Student: The target is a LuxR-type helix-turn-helix domain protein from Alphaproteobacteria, with the sequence: MTGDDPLAVDADEEARLRELMRLLRKADAAAGAEEELIGEFRIPRSRIPERHIEGIRTLTKTEAAVLRFLGWGRANADIATLLVISENTVRVHLNNMCRKLELDGVRELNALAGLFFHPLT

The starting binder is a nanobody, numbered sequentially along its chain: QVQLVESGGGSVQAGGSLRLSCVASGDTSGLYIMGWFRQAPGKEREGVAALIVRTGDTYYADSVKGRFTVSLDNAKNTVYLQMNSLKPEDTALYYCAAGELPSVQSGGAPLYFYWGQGTQVTVSA

Folding the sequences together gives this model.
């Protein structure tokens, strides 16, 4: 076992994500509990970059459901199975959200979904 | 766990209607999503309709939009599939399925974990 495997950076990356989530929870408490609604979930406003708040309010219920499952780490095929829609339809929803949130692509959308919904304890 | 029991299948002429029922029993408190799936002979199983338990939000396959309606009676733990304007292409074995919300500990687990036995729907021309 070695710590030099260039593909084994997940432990450091996970530690940074846990620290980010801890800081977000601390900021949520300090910000006094303002929330935005994304689908069925209430998300502390402090988790939402200011530039995205208006775009998030324009998401449809289907887009919000896709975003949540994306944040739970589900691949497009799994989301399609869950919502009984085609994988191509899932991609259309991802692209629509990228447009609404003025993102460069799905990679940035994945990062936002993880920030909002990733199931870290 | 959770047991799912379907009923309401049968034979009907094209243009007709049927209503399927699925009763969930056992510890249903963790269920997040319920759905209907179908499989015709020689074809892969496909999704038909889904419903988020907490919100009642519904989702439909393109092939059934406008004809089928999924609904939930929370008091009876029963999900329904109202099928109108039936076509011979709707002939299939219909399954009720349910899933719980994934957690970090359950990552990778099937999203629809619980399945019923299926009920046959046959639509004649």
């Amino acid at each position: 076992m070695t710590g030099d495997d260039p593909l084994a950076v997940d432990a450091d990356e996970e530690a940074r994500l846990r620290e980010l989530m801890r800081l977000l929870r601390k900021a949520d408490a300090a910000a006094g509990a303002e929330e935005e609604l994304i689908g069925e979930f209430r998300i502390p406003r402090s988790r939402i970059p200011e530039r995205h708040i208006e775009g998030i309010r324009t998401l449809t219920k289907t887009e919000a459901a896709v975003l949540r499952f994306l944040g739970w780490g589900r691949a497009n095929a799994d989301i399609a199975t869950l919502l009984v829609i085609s994988e191509n339809t899932v991609r259309v929803h991802l692209n629509n959200m990228c447009r609404k949130l003025e993102l460069d692509g799905v990679r940035e959308l994945n990062a936002l979904a993880g920030l909002f919904f990733h199931p870290l304890t | 766990q959770v047991q799912l029991v379907e009923s309401g299948g049968g034979s009907v002429q094209a243009g007709g209607s049927l209503r399927l029922s699925c009763v969930a029993s056992g510890d249903t408190s963790g269920l997040y999503i319920m759905g209907w799936f179908r499989q015709a002979p020689g074809k892969e199983r496909e999704g038909v309709a889904a419903l988020i338990v907490r919100t009642g939000d519904t989702y439909y396959a393109d092939s059934v939009k406008g004809r089928f309606t999924v609904s939930l009676d929370n008091a009876k733990n029963t999900v329904y599939l109202q099928m109108n304007s039936l076509k011979p292409e709707d002939t299939a074995l219909y399954y009720c399925a349910a899933g719980e919300l994934p957690s970090v500990q359950s990552g990778g687990a099937p999203l629809y974990f619980y399945w019923g036995q299926g009920t046959q729907v046959t639509v004649s021309a």

Where does it sit?

Tutor: On a largely helical surface that includes target R68, F69 and L82, with E40 and R74 in nearby loops. All structures and outcomes here are computed predictions, untested by experiment.

Student: The first round is Y112R in CDR3. The tyrosine packs on target L82 and hydrogen-bonds to its backbone. Is the variant predicted to outperform the starting design?

Tutor: No, it underperforms badly, with no reliable pose. A charged side chain probably makes a poor substitute for a ring against leucine.

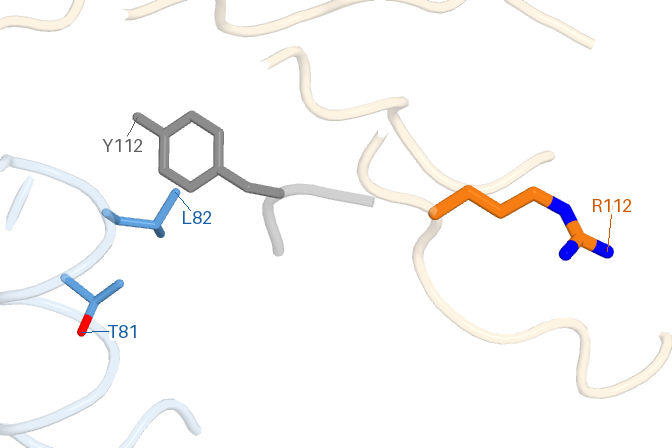
Y112R overlaid on the earlier pose near target T81 and L82, with the old side chain gray, the new orange and target residues blue. Throughout, dashed lines are the polar contacts of just the one model drawn; the discussion ignores those that don't recur across predictions.

Student: Next is L101Y+V104A+G107Y in CDR3. L101 grazes target R68 and W72, V104 grazes P119, and G107 has no lasting contact. Does this cost predicted binding?

Tutor: No, it gains, and becomes the running best. Y101 packs on target W72, while A104 brushes L120. Y107 lies against target W72, G73, H118 and P119, hydrogen-bonding to the backbone of the first two. The added coverage plausibly helps, but no single edit can take the credit.

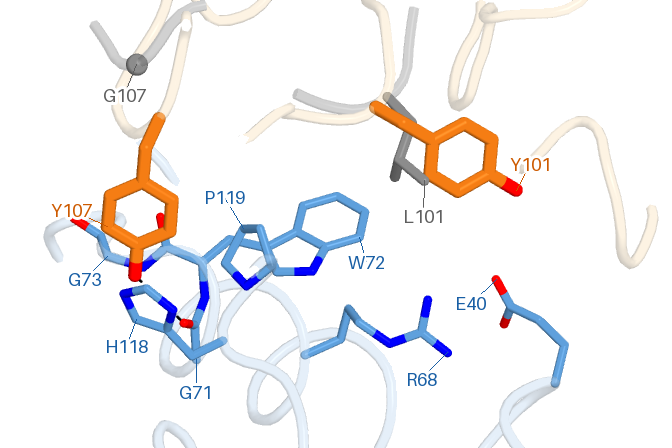
G107Y and L101Y near target W72, G73, H118 and P119.

Student: I52F+Y101L+Y107G removes both those tyrosines and enlarges CDR2's I52, which skims target E40. Does it bind less or more avidly in the model?

Tutor: Far less avidly, and no dependable pose emerges. The starting design manages with L101 and G107, so F52 may contribute, though it is not isolated.

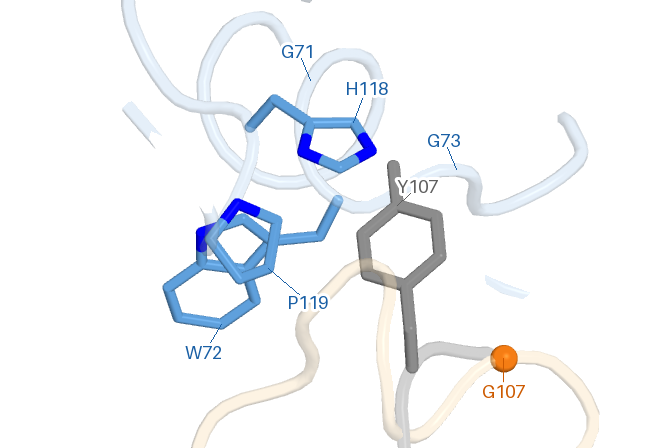
Y107G overlaid on the earlier pose near target W72, G73 and P119.

Student: Y112S shrinks the tyrosine on target L82. Would dropping it from the panel mean missing a better binder?

Tutor: No, predicted binding declines steeply, leaving the pose uncertain. Serine keeps a hydroxyl, yet fares like arginine, suggesting that the ring matters.

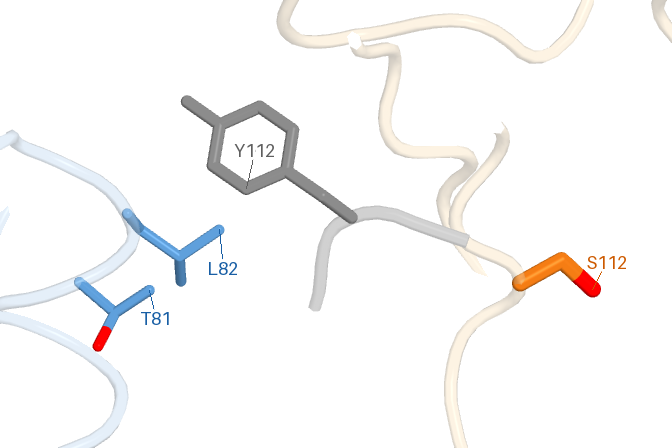
Y112S overlaid on the earlier pose near target T81 and L82.

Student: G108 in CDR3 lightly touches target R74. Does G108A hurt predicted binding?

Tutor: Yes, it hurts. Alanine still just brushes R74, and binder D57 even gains a salt bridge to target K61, so the contacts don't explain it. Perhaps the loop needs glycine's backbone freedom.

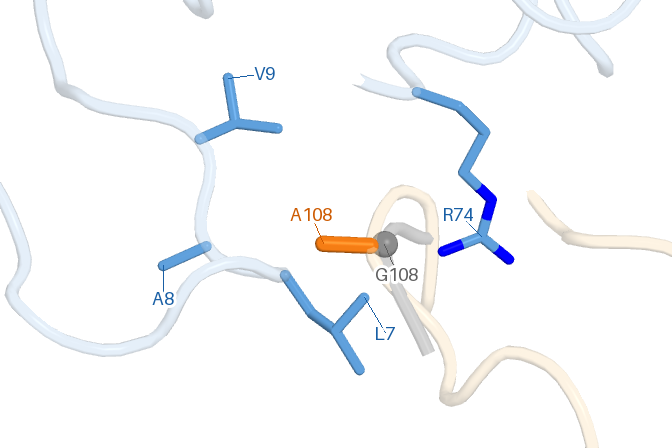
G108A near target L7, A8, V9 and R74, with the old binder overlaid on the new pose.

Student: Consider D57Y+A104F+A109H. D57 in CDR2 rests on target K61, A104 brushes L120, and A109's backbone hydrogen-bonds to R74. Is this predicted to be the better binder?

Tutor: No, far worse, without a trustworthy pose. Three bulkier side chains may crowd the interface, but their effects cannot be separated.

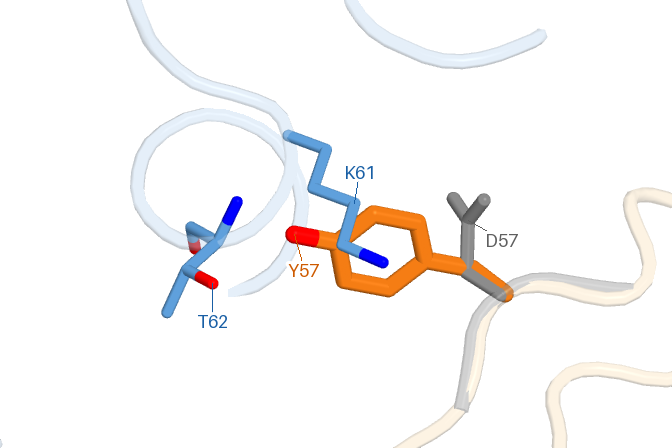
D57Y overlaid on the earlier pose near target K61 and T62.

Student: Y107K replaces the ring lying across target W72, G73, H118 and P119. Is it correct that it outperforms the running best in the model?

Tutor: Incorrect; it falls far short. Lysine makes no lasting contact, and binder P102 loses its packing on target P119. A long, positive side chain may be unwelcome on this mostly uncharged patch near target R74.

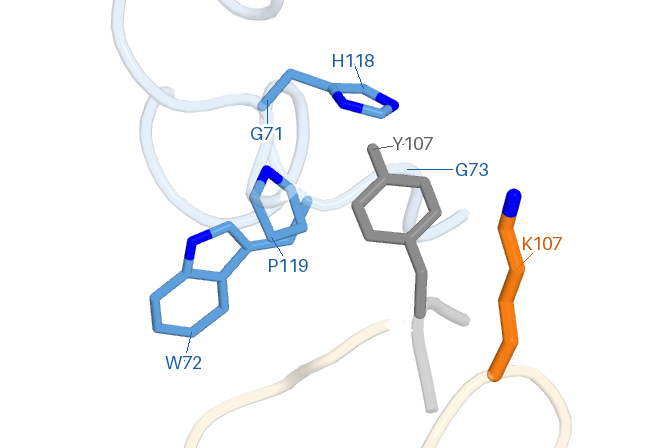
Y107K near target W72, G73, H118 and P119.

Student: R54 in CDR2 packs on target E40. Does R54E cost any predicted binding?

Tutor: No, it gains, and is carried forward. E54 forms a salt bridge with target R68 and packs on F41, as binder I52 and T55 now do. Despite the acidic E40 nearby, pairing with R68 apparently lets this loop settle onto the aromatic ring.

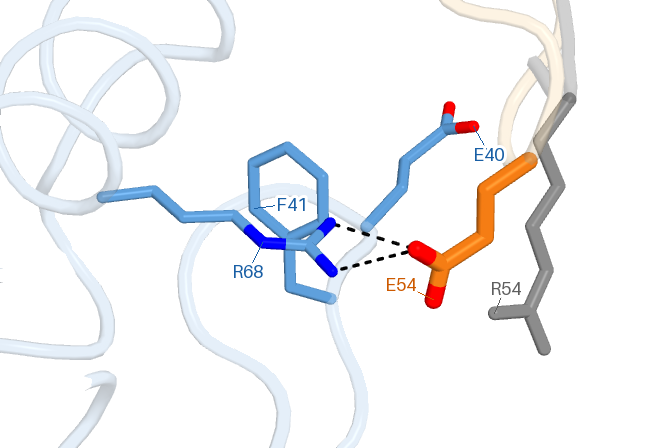
R54E near target E40, F41 and R68.

Student: I33 in CDR1 sits against target L82. Is I33W expected to bind less or more avidly?

Tutor: More avidly, making it the running best. Tryptophan keeps the packing and adds a hydrogen bond to L82's backbone, while binder Y112 loses its own. Binder Y32 also reaches L82, and framework F37 meets target T81. A large nonpolar ring with a hydrogen-bond donor seems well suited here.

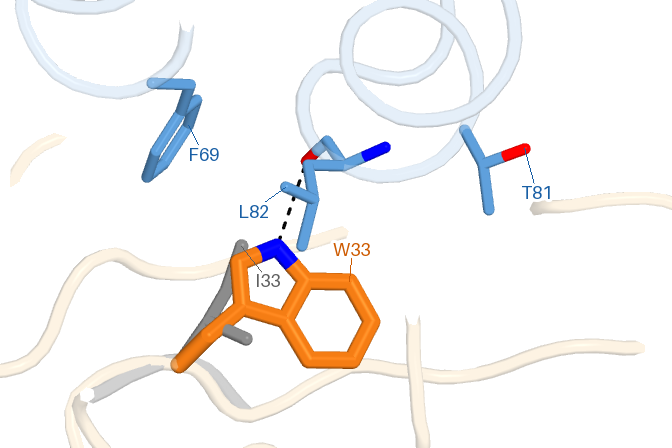
I33W near target F69, T81 and L82.

Student: Y107 still covers target W72, G73, H118 and P119. If I skip Y107S, do I miss a better binder?

Tutor: No, predicted binding is about the same, so tyrosine stays. Serine hydrogen-bonds to target W72's backbone and touches P119. The ring looks dispensable in this design, which suggests lysine's trouble is its charge or length.

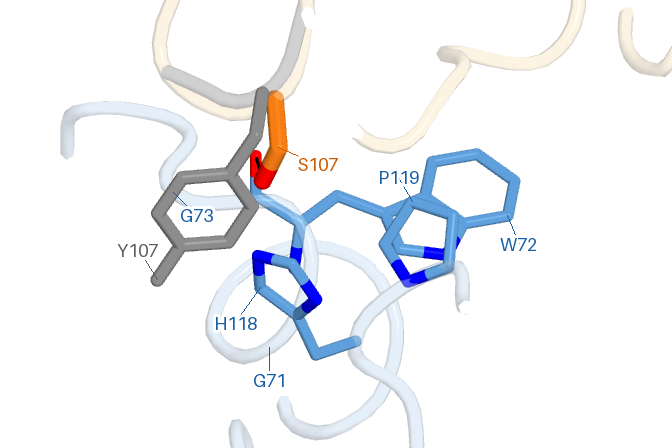
Y107S near target W72, G73 and P119.

Student: Binder A104 now packs on target M21 and shares a backbone hydrogen bond with T121. Does A104V hurt binding in the model?

Tutor: No, it is essentially unchanged, and alanine stays. Valine packs on target L120 instead, so one small contact patch may simply replace another.

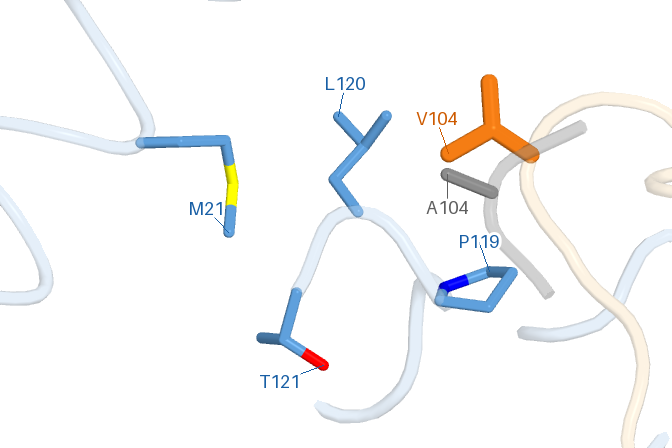
A104V near target M21, L120 and T121.

Student: W33T replaces the tryptophan that packs on and hydrogen-bonds to target L82. Is it predicted to be the better binder?

Tutor: No, much worse, with no convincing pose. Threonine is smaller and more polar than either isoleucine or tryptophan, and probably covers L82 too poorly.

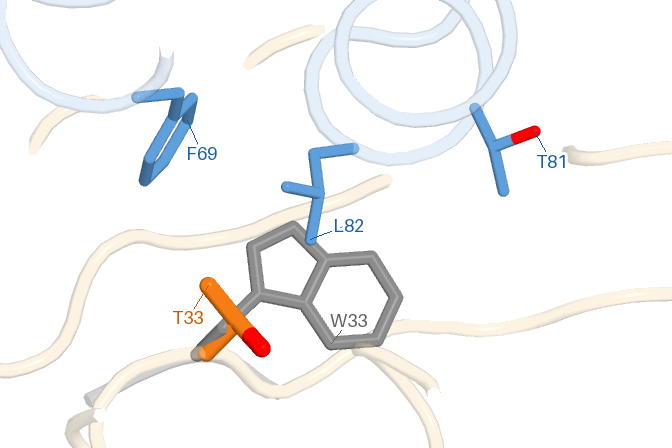
W33T overlaid on the earlier pose near target F69, T81 and L82.

Student: Now W33R+G108T+L111A. W33 holds target L82, G108 shares a backbone hydrogen bond with W72, and L111 packs on D78, T81 and L82. Does this outperform the running best in the predictions?

Tutor: No, it underperforms severely, and the model cannot place it confidently. Removing two nonpolar partners of L82 and the loop's glycine could each contribute.

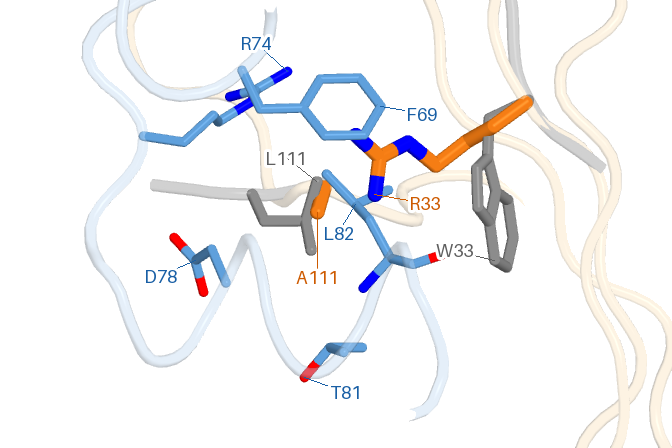
L111A and W33R overlaid on the earlier pose near target D78, T81 and L82.

Student: E100 in CDR3 only grazes target R74. Does E100S cost predicted binding?

Tutor: No, binding holds about level, and the running best is unchanged. Serine makes no persistent contact, so the glutamate probably adds little.

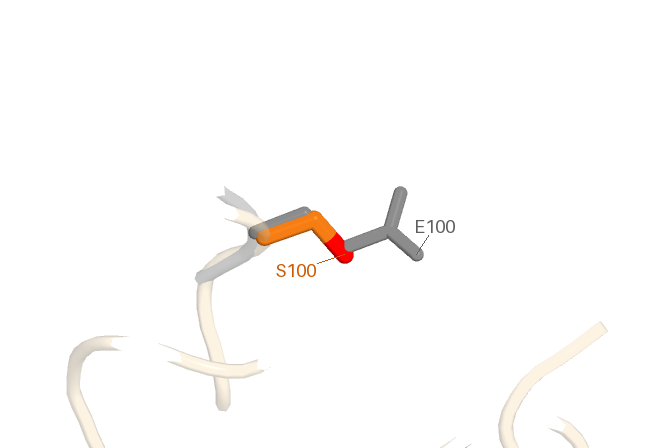
E100S, with no target residue close enough to be drawn.

Student: F113 in CDR3 packs on target T81 and L82. Is F113G expected to bind less or more avidly?

Tutor: Less avidly. Glycine loses those contacts, and binder Y32 comes off L82. Binder Y112 picks up T81, apparently too little to replace the ring.

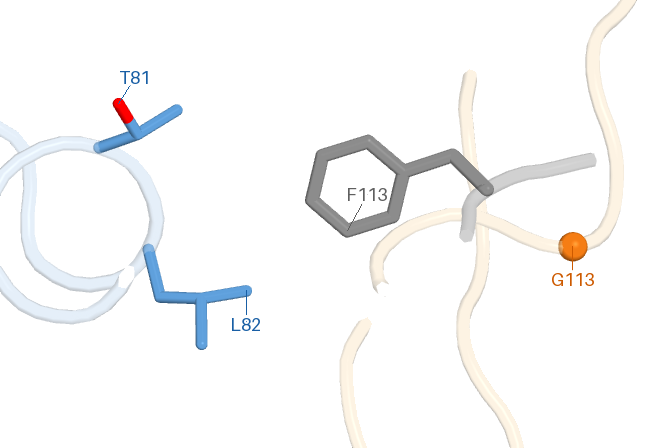
F113G near target T81 and L82.

Student: Take Y32G+W33I+G108R. Y32 in CDR1 lies on target F69, W72 and L82, W33 holds L82, and G108 bonds to W72's backbone. Would dropping this variant mean missing a better binder?

Tutor: No, predicted binding falls sharply and the pose shifts. G32 has no stable contact, I33 meets target P6, and R108 grazes target G3. Losing two rings and a flexible glycine together probably unseats the binder.

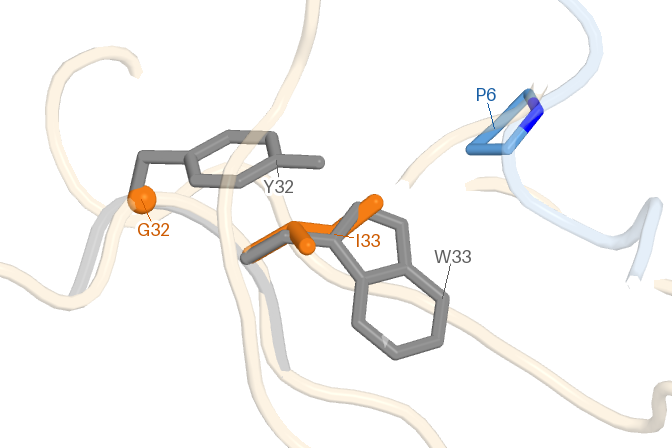
Y32G and W33I near target P6, with the old binder overlaid on the new pose.

Student: Y32R alone replaces that ring on target F69, W72 and L82. Does it hurt predicted binding?

Tutor: Yes, it hurts. Arginine keeps only W72, while binder P102 loses target P119 and binder L111 loses target T81. Tyrosine seems better at bridging the three hydrophobic side chains.

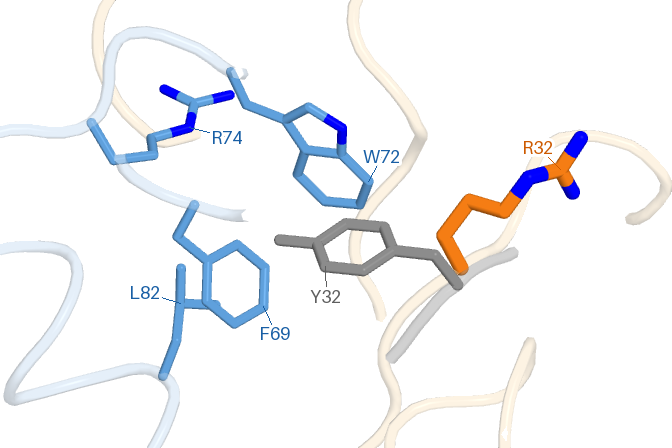
Y32R near target F69, W72, R74 and L82.

Student: Which design is best overall?

Tutor: The one carrying I33W+R54E+L101Y+V104A+G107Y, predicted to be far better than the start, with a confidently modelled interface. Its sequence is: QVQLVESGGGSVQAGGSLRLSCVASGDTSGLYWMGWFRQAPGKEREGVAALIVETGDTYYADSVKGRFTVSLDNAKNTVYLQMNSLKPEDTALYYCAAGEYPSAQSYGAPLYFYWGQGTQVTVSA

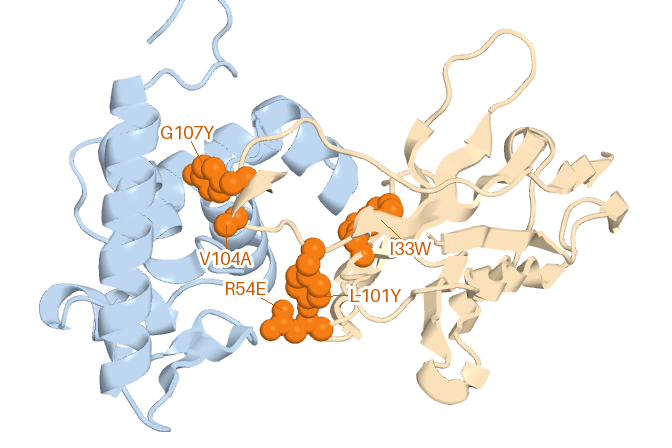
The final complex, with the target pale blue, the binder pale orange and side chains that differ from the start as orange spheres.

Student: What does this target want from a binder?

Tutor: The predictions favor hydrophobic cover over target F69, W72, T81 and L82. Binder Y32, W33 and F113 supply rings, with L111 alongside, and W33 also hydrogen-bonds to L82's backbone. In CDR2, they favor glutamate at 54, pairing with target R68 while the loop packs on F41.

In CDR3, they favor glycine at 108, whose backbone meets target W72, and tyrosine at 112, although both substitutions there precede W33. Y101 and P102 also pack on target W72, but their individual worth is unknown. There is latitude at binder 100 for glutamate or serine, at 104 for alanine or valine, and at 107 for tyrosine or serine.

The predictions argue against the positive side chains tried at binder 32, 107 and 112, and against small replacements at 33, 112 and 113.